# Mutational analysis of a minibinder against a putative cell wall hydrolase

The target was a putative cell wall hydrolase from a viral metagenome, possibly a single domain of the protein.

Target sequence: MLQPGTILADELDDISVAKTIAGEAIGEGYVGMYAVACVIQNRMIKSSMSKRPILRPVEVTRVGFYGKDNKVALRGYLKAKKALLKLVYTLNRLELKDITGGATHFENVEAYGRPRWSKNMIITCKIGRHTFFKIRERS

Starting minibinder, 83 residues: MSRKERRLLRAYKILMDRIEELLEELQRSKPSGSKEIIIRVLELFQRAVNAYEAREPKGLKEARKELRKIREELERLEEEAKR

Here is the predicted structure of the unmutated complex.
């Protein structure tokens, strides 16, 4: 199950990723959900460069994402299923044009305050109620 | 379903297909398709969904006009990139 492109095994994983994106950002509209997908993609890219594990989107969403087990996430997924699955298809191929400025983290700062993990990170943008962050890079 | 409702649904489905097609094109294009245009297309997608759910034909018409404007902007940017 580590090989990309196993269609039958991947359908459940795609649904899990789509539900996660909905649970994080359905209230932010399609722009917000696309932005969360960009964060997932940026983490996949960064992981493959830094530690050389090949991460799939579903593996990225297992850490620090809460949305897939939420009843709101299920309703959002069902309402937006077609668009979300197309988004996940594009994400699986690493083909999203990033709108987040390279963000690997986000938080609803208005609701939860600025997290301590973001203290030394760069704010890249705000989309809906989410603030997006990236790690400072040393050249 | 009434005749007017059927016409509205058909207009909506056609519009949504065109918006999705544009988004796919932008994801495959070379770097000239800035993130600002992608955001405009995603906002247009949401606006079209909202207009149909509200059964507002005028909202779908305005969304169709905006799609044309985005297409024209992309053509202009592509012409500028050739120079």
């Amino acid at each position: 199950m580590l090989q990309p492109g196993t269609i039958l095994a991947d359908e459940l994983d795609d649904i899990s990723v789509a539900k996660t994106i909905a649970g994080e950002a359905i209230g932010e509209g399609y722009v917000g959900m696309y932005a969360v997908a960009c964060v997932i993609q940026n983490r996949m890219i960064k992981s493959s460069m830094s530690k050389r594990p090949i991460l799939r989107p579903v593996e990225v969403t297992r850490v620090g994402f809460y949305g897939k087990d939420n009843k709101v996430a299920l309703r959002g997924y069902l309402k937006a299923k077609k668009a979300l699955l197309k988004l996940v298809y594009t994400l699986n191929r690493l083909e999203l044009k990033d709108i987040t400025g390279g963000a690997t983290h986000f938080e609803n700062v208005e609701a939860y305050g600025r997290p301590r993990w973001s203290k030394n990170m760069i704010i890249t943008c705000k989309i809906g109620r989410h603030t997006f962050f990236k790690i400072r890079e040393r050249s | 379903m009434s005749r007017k409702e059927r016409r509205l649904l058909r207009a909506y489905k056609i519009l949504m297909d065109r918006i999705e097609e544009l988004l796919e094109e932008l994801q495959r294009s070379k770097p000239s398709g800035s993130k600002e245009i992608i955001i405009r297309v995603l906002e247009l997608f949401q606006r079209a969904v909202n207009a149909y759910e509200a059964r507002e034909p005028k909202g779908l018409k305005e969304a169709r006009k905006e799609l044309r404007k985005i297409r024209e902007e992309l053509e202009r940017l592509e012409e500028e990139a050739k120079r």

The site comprised the target's helical residues Tyr30, Val31, Tyr34, Ala83 and Lys86 and a loop bearing Lys97 and Ile99. Binder helices 1 and 2 and their connecting loop lay against it. All structures and effects were computed, and none was confirmed by experiment.

Each variant was compared with the working design, the best up to that point. Below, mutated residues belong to the binder and their contact partners to the target.

1. S29D replaced a loop serine whose backbone hydrogen-bonded to Lys97, and L42F a helix 2 leucine packed against Val31 and Tyr34. The predicted loss was large, and no reliable binding mode emerged. Phenylalanine may have crowded the site, although the aspartate could also have been responsible.

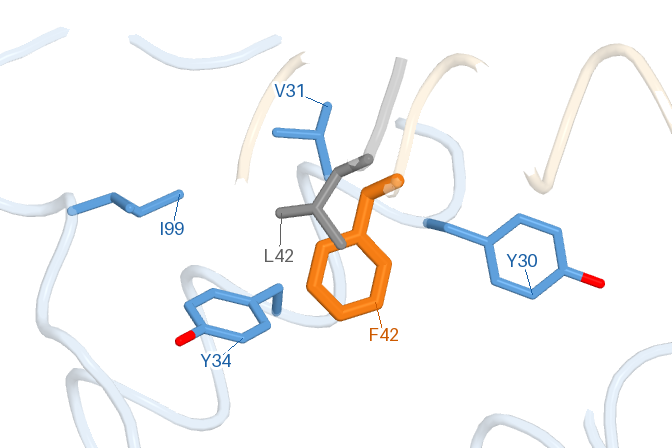
L42F near target Tyr30, Val31, Tyr34 and Ile99, with the old side chain gray, the new one orange and target residues blue. Here and below, any dashes link polar atoms that lie close in one sampled model; the text goes by what most predictions agree on, which may be fewer bonds.

2. E20D shortened the helix 1 glutamate salt-bridged to Lys86, while Q46A truncated a helix 2 glutamine that lay against Tyr30 and hydrogen-bonded to its backbone. A large predicted loss followed, leaving the binder's placement uncertain. Both shorter side chains may have fallen short of their partners.

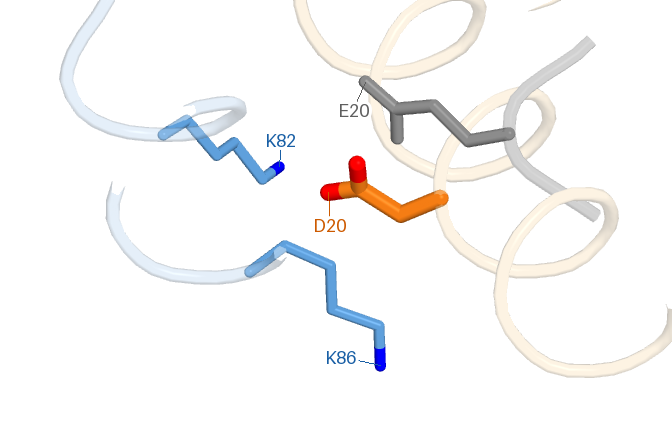
E20D near target Lys82 and Lys86.

3. L42I altered the leucine contacting Val31 and Tyr34, and Q46A again removed the amide bonded to Tyr30. The predicted loss was large, with no dependable complex. Since alanine accompanied it, isoleucine could not be judged separately.

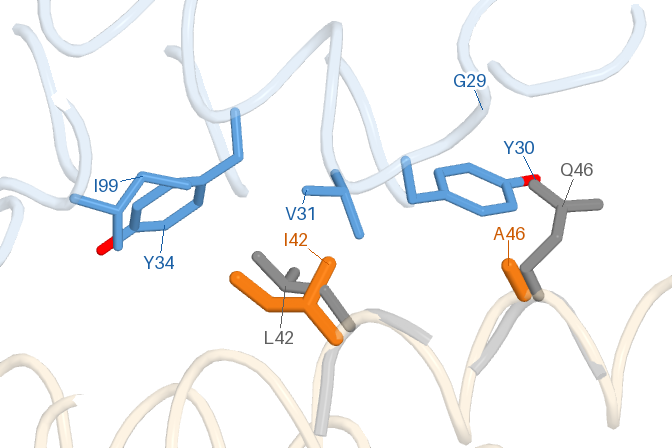
L42I and Q46A on the earlier pose, near target Tyr30, Val31 and Tyr34.

4. E24K reversed a helix 1 charge that grazed Lys86, and S29T added a methyl group at the backbone contact with Lys97. The pair gave a predicted loss. Thr29 kept the hydrogen bond, whereas Lys24 had no persistent partner, possibly because Lys86 repelled it.

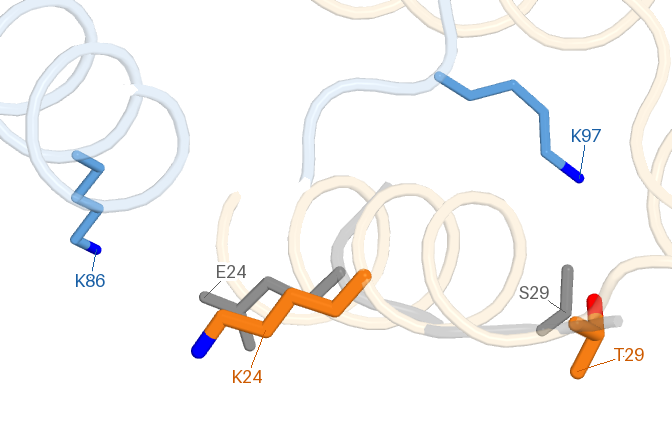
S29T and E24K near target Lys86 and Lys97.

5. In helix 2, F45L replaced a ring resting on Tyr30 and Ala83, and V49H a valine that only brushed Tyr30. These produced a large predicted gain and became the working design. Both new residues packed against Tyr30, perhaps fitting its ring better together. Binder Leu26 and Ser29 added hydrogen bonds to Lys97, while the Glu20 salt bridge disappeared.

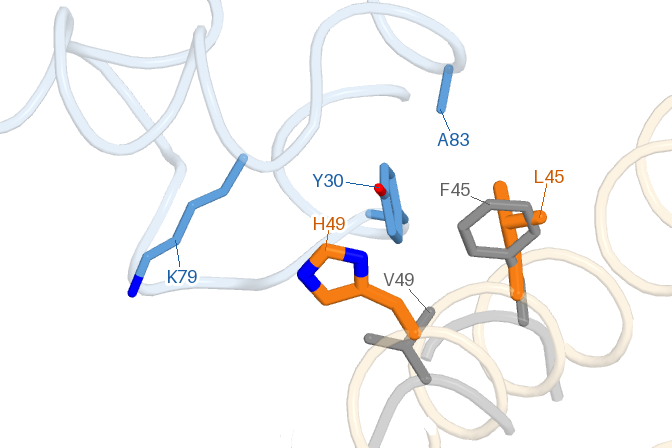
F45L and V49H near target Tyr30, Lys79 and Ala83.

6. L26A trimmed a helix 1 residue bonded through its backbone to Lys97. Q27N shortened its neighbor, which hydrogen-bonded to Tyr34 and the Lys97 backbone and contacted Thr90 and Leu96. The result was a predicted gain, and both mutations were kept. Their hydrogen bonds survived, although the Thr90 and Leu96 contacts did not. Binder Ser34 now bonded to Lys97, His49 bonded to Tyr30, and Glu53 reached Lys79. Smaller side chains may have allowed better seating, despite weaker engagement by Ser29 and Ile38.

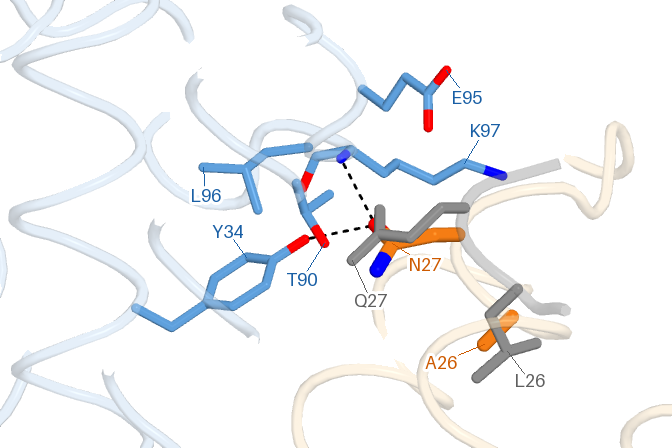
Q27N and L26A near target Tyr34, Thr90, Leu96 and Lys97.

7. S29K and L42K placed lysines at the backbone contact with Lys97 and against Tyr30, Val31 and Tyr34, respectively. No credible complex was obtained, a large predicted loss. Burying a charge on that hydrophobic patch was a plausible cause, as was repulsion from Lys97.

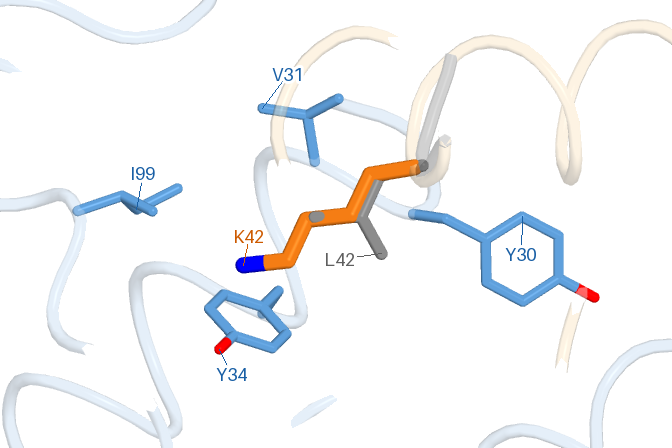
L42K on the earlier pose, near target Tyr30, Val31 and Tyr34.

8. E20D shortened the glutamate then touching Ala83 and Lys86, and L42Y enlarged the leucine on Tyr30, Val31 and Tyr34. This also brought a large predicted loss and an unresolved binding mode. The results at position 42 suggested a close fit for leucine, though every substitution there came with another mutation.

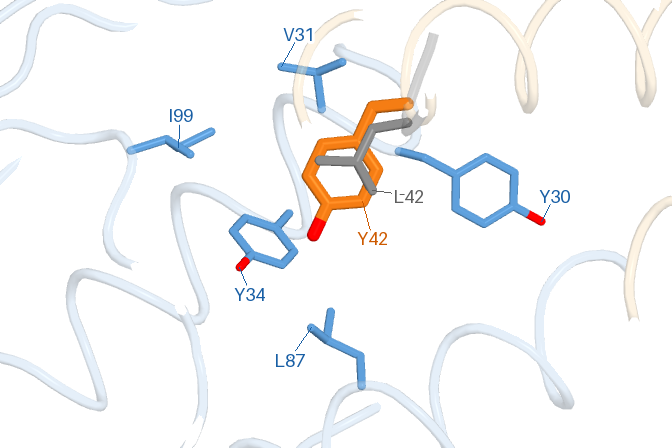
L42Y on the earlier pose, near target Tyr30, Val31, Tyr34 and Leu87.

9. K35S removed a long helix 2 side chain lying against Lys97, and Q46R replaced the amide bonded to the Tyr30 backbone. The variant showed a large predicted loss and could not be placed reliably. Arginine may have been unable to reproduce glutamine's bonding geometry.

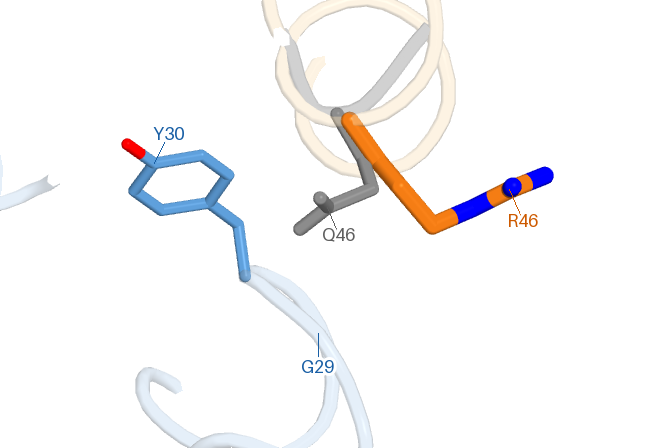
Q46R on the earlier pose, near target Gly29 and Tyr30.

10. S34D changed the helix 2 serine bonded to Lys97, and H49F the histidine that bonded to Tyr30 and contacted Lys79. The predicted loss was large, even though Asp34 formed a salt bridge with Lys97 and binder Glu20 regained one with Lys86. Phe49 retained the packing but lacked the hydrogen bond, and binder Glu53 left Lys79. Position 49 appeared to need a polar group.

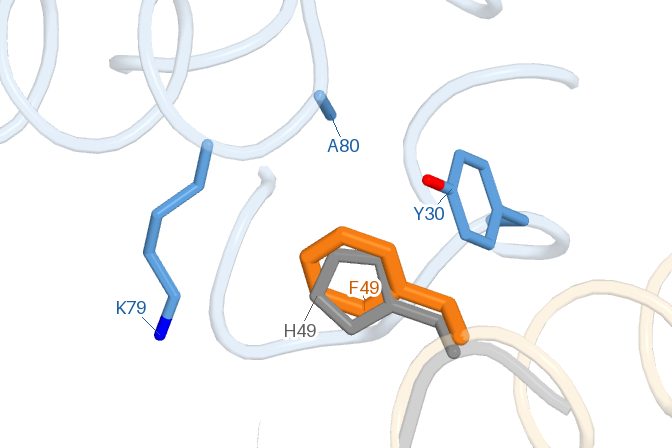
H49F near target Tyr30, Lys79 and Ala80.

11. R28K changed a helix 1 residue with no lasting target contact, and L45M the leucine against Tyr30. A predicted gain resulted, and both joined the working design. Lys28 remained free of the target and Met45 still packed on Tyr30. Flexible methionine may have fitted the ring better, but the contacts did not explain the gain.

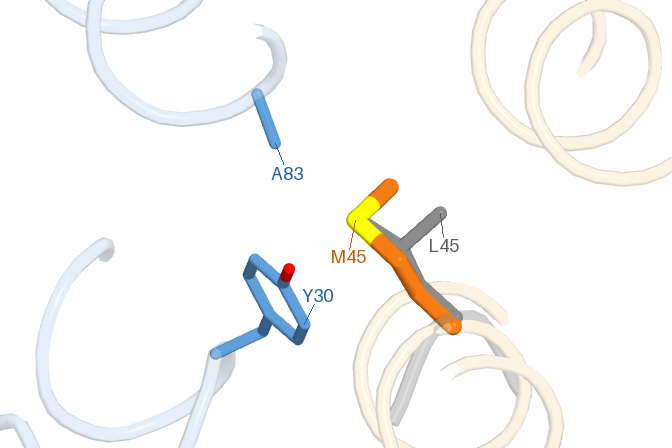
L45M near target Tyr30 and Ala83.

12. N27H replaced the asparagine linking Tyr34 and the Lys97 backbone, and H49E the histidine between Tyr30 and Lys79. Predicted binding was essentially unchanged, and neither was adopted. His27 kept the Tyr34 bond and traded the Lys97 bond for packing on Tyr34 and Thr90. Glu49 preserved the Tyr30 bond and salt-bridged to Lys79, which binder Glu53 no longer touched. These exchanges may have balanced.

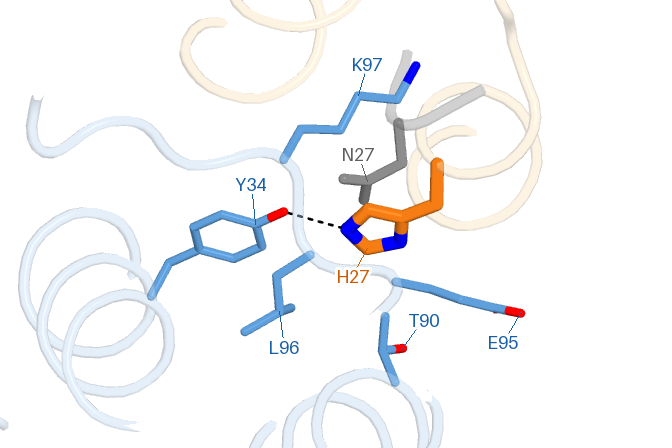
N27H near target Tyr34, Thr90 and Lys97.

13. I38L altered the helix 2 isoleucine nestled among Tyr34, Lys97 and Ile99, while Q46F put a ring in place of the amide bonded to Tyr30. Together they caused a large predicted loss. Leu38 no longer reached Ile99. Phe46 lay against Gly29 and Tyr30 without a hydrogen bond, and binder His49 lost Tyr30. Additional bonds from binder Asn27 apparently did not compensate.

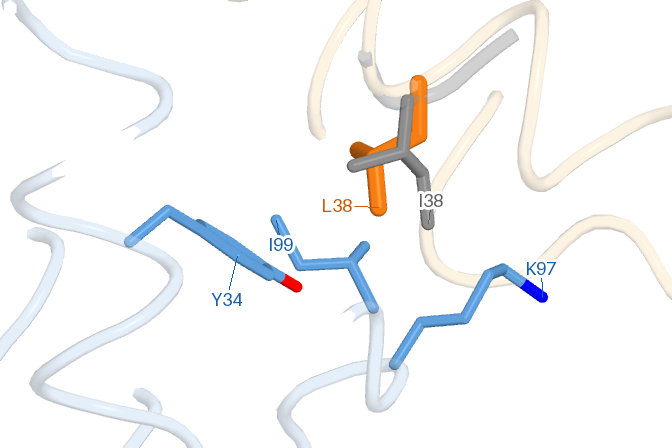
I38L near target Tyr34, Lys97 and Ile99.

14. M16V changed a helix 1 residue at the fringe of Tyr30, and Q46W replaced the glutamine bonded to that tyrosine's backbone. Again the predicted loss was large. Val16 had no stable contact, and Trp46 spread over Ile26, Gly29 and Tyr30 without the bond. Binder His49 and Glu53 lost Tyr30 and Lys79, respectively, although Glu20 regained its salt bridge. Extra bulk seemed a poor substitute for the amide.

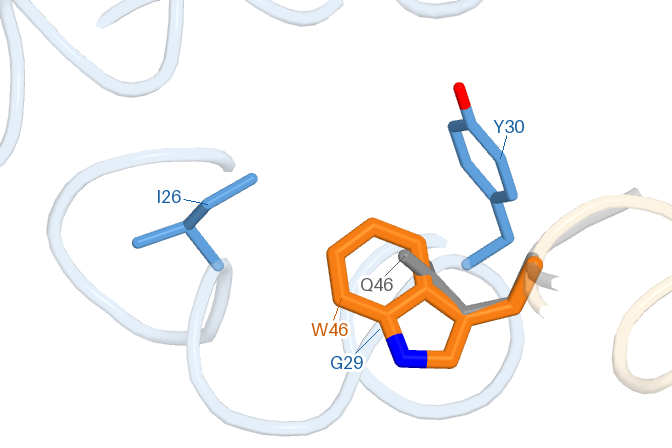
Q46W near target Ile26, Gly29 and Tyr30.

15. S34A removed a hydroxyl bonded to Lys97, and K35L replaced a lysine packed against the same residue. The predicted effect was neutral, so the working design stood. Both new side chains contacted Lys97, suggesting that nonpolar packing could stand in for the serine's bond.

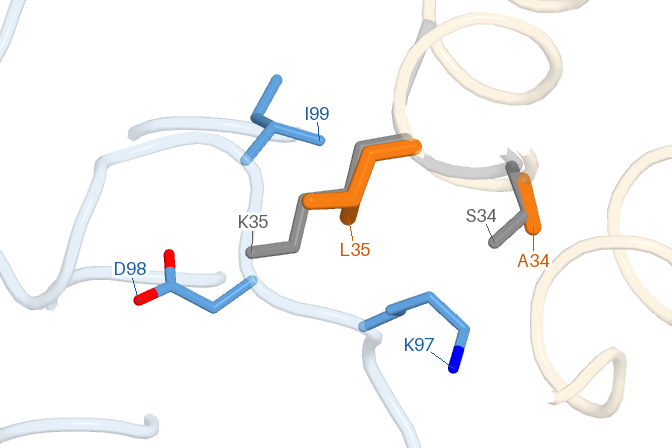
K35L and S34A near target Lys97, Asp98 and Ile99.

16. E43Q neutralized a helix 2 glutamate just touching Val31, and H49V restored valine where histidine engaged Tyr30 and Lys79. A predicted loss ensued. Gln43 stayed peripheral, while Val49 only packed on Tyr30, and neither it nor binder Glu53 reached Lys79. This again pointed to a benefit from a longer, polar residue at 49.

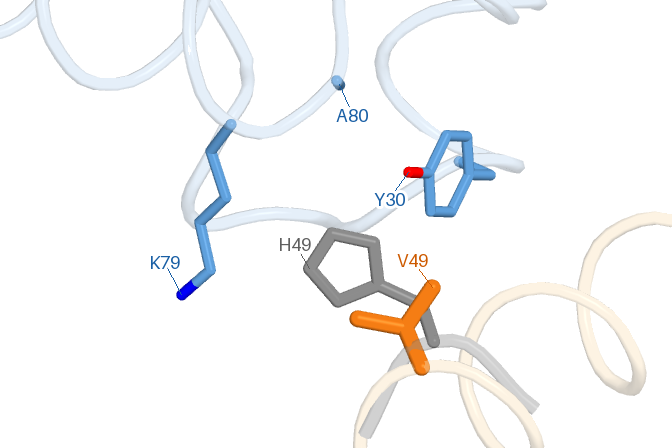
H49V near target Tyr30, Lys79 and Ala80.

17. A26W enlarged the residue whose backbone bonded to Lys97, and N27Q lengthened the amide linking Tyr34 and Lys97. The predicted loss was large, with no well-defined complex. Because earlier designs had accommodated glutamine, tryptophan's bulk was the likelier cause.

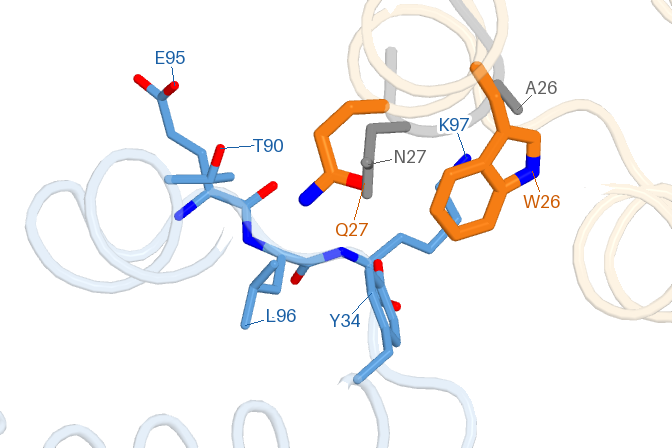
N27Q and A26W on the earlier pose, near target Tyr34, Leu96 and Lys97.

Variant 11 was the best overall, with a confidently modelled interface and a large predicted gain over the start. It carried L26A, Q27N, R28K, F45M and V49H.

Final sequence: MSRKERRLLRAYKILMDRIEELLEEANKSKPSGSKEIIIRVLELMQRAHNAYEAREPKGLKEARKELRKIREELERLEEEAKR

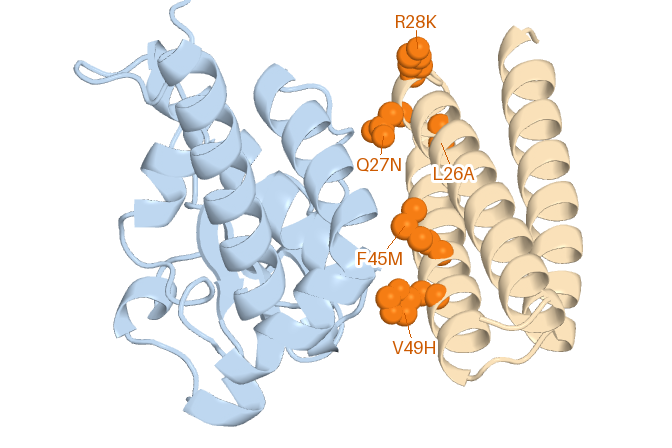
The final complex, with the target pale blue, the binder pale orange and side chains differing from the start as orange spheres.

The predictions favored a binder that surrounded target Tyr30, using leucine at 42, methionine at 45, glutamine at 46 and a hydrogen-bonding residue such as histidine or glutamate at 49. Binder Leu42 also covered target Val31 and Tyr34, and isoleucines at 38 and 39 covered Ile99. Target Lys97 was best met by the backbones of small residues at 26 and 29, with asparagine or histidine at 27 bonding to target Tyr34. Binder positions 34 and 35 tolerated nonpolar replacements. At the rim, binder Asp17, Glu24 and Glu53 paired with target Lys82, Lys86 and Lys79, respectively, and Glu20 lay against Lys86.

Because mutations were paired, individual effects remained inferences. On that basis, the predictions disfavored replacing Leu42 or Gln46, shortening Glu20, and introducing tryptophan at 26, charge at 29, lysine at 24 or a nonpolar residue at 49.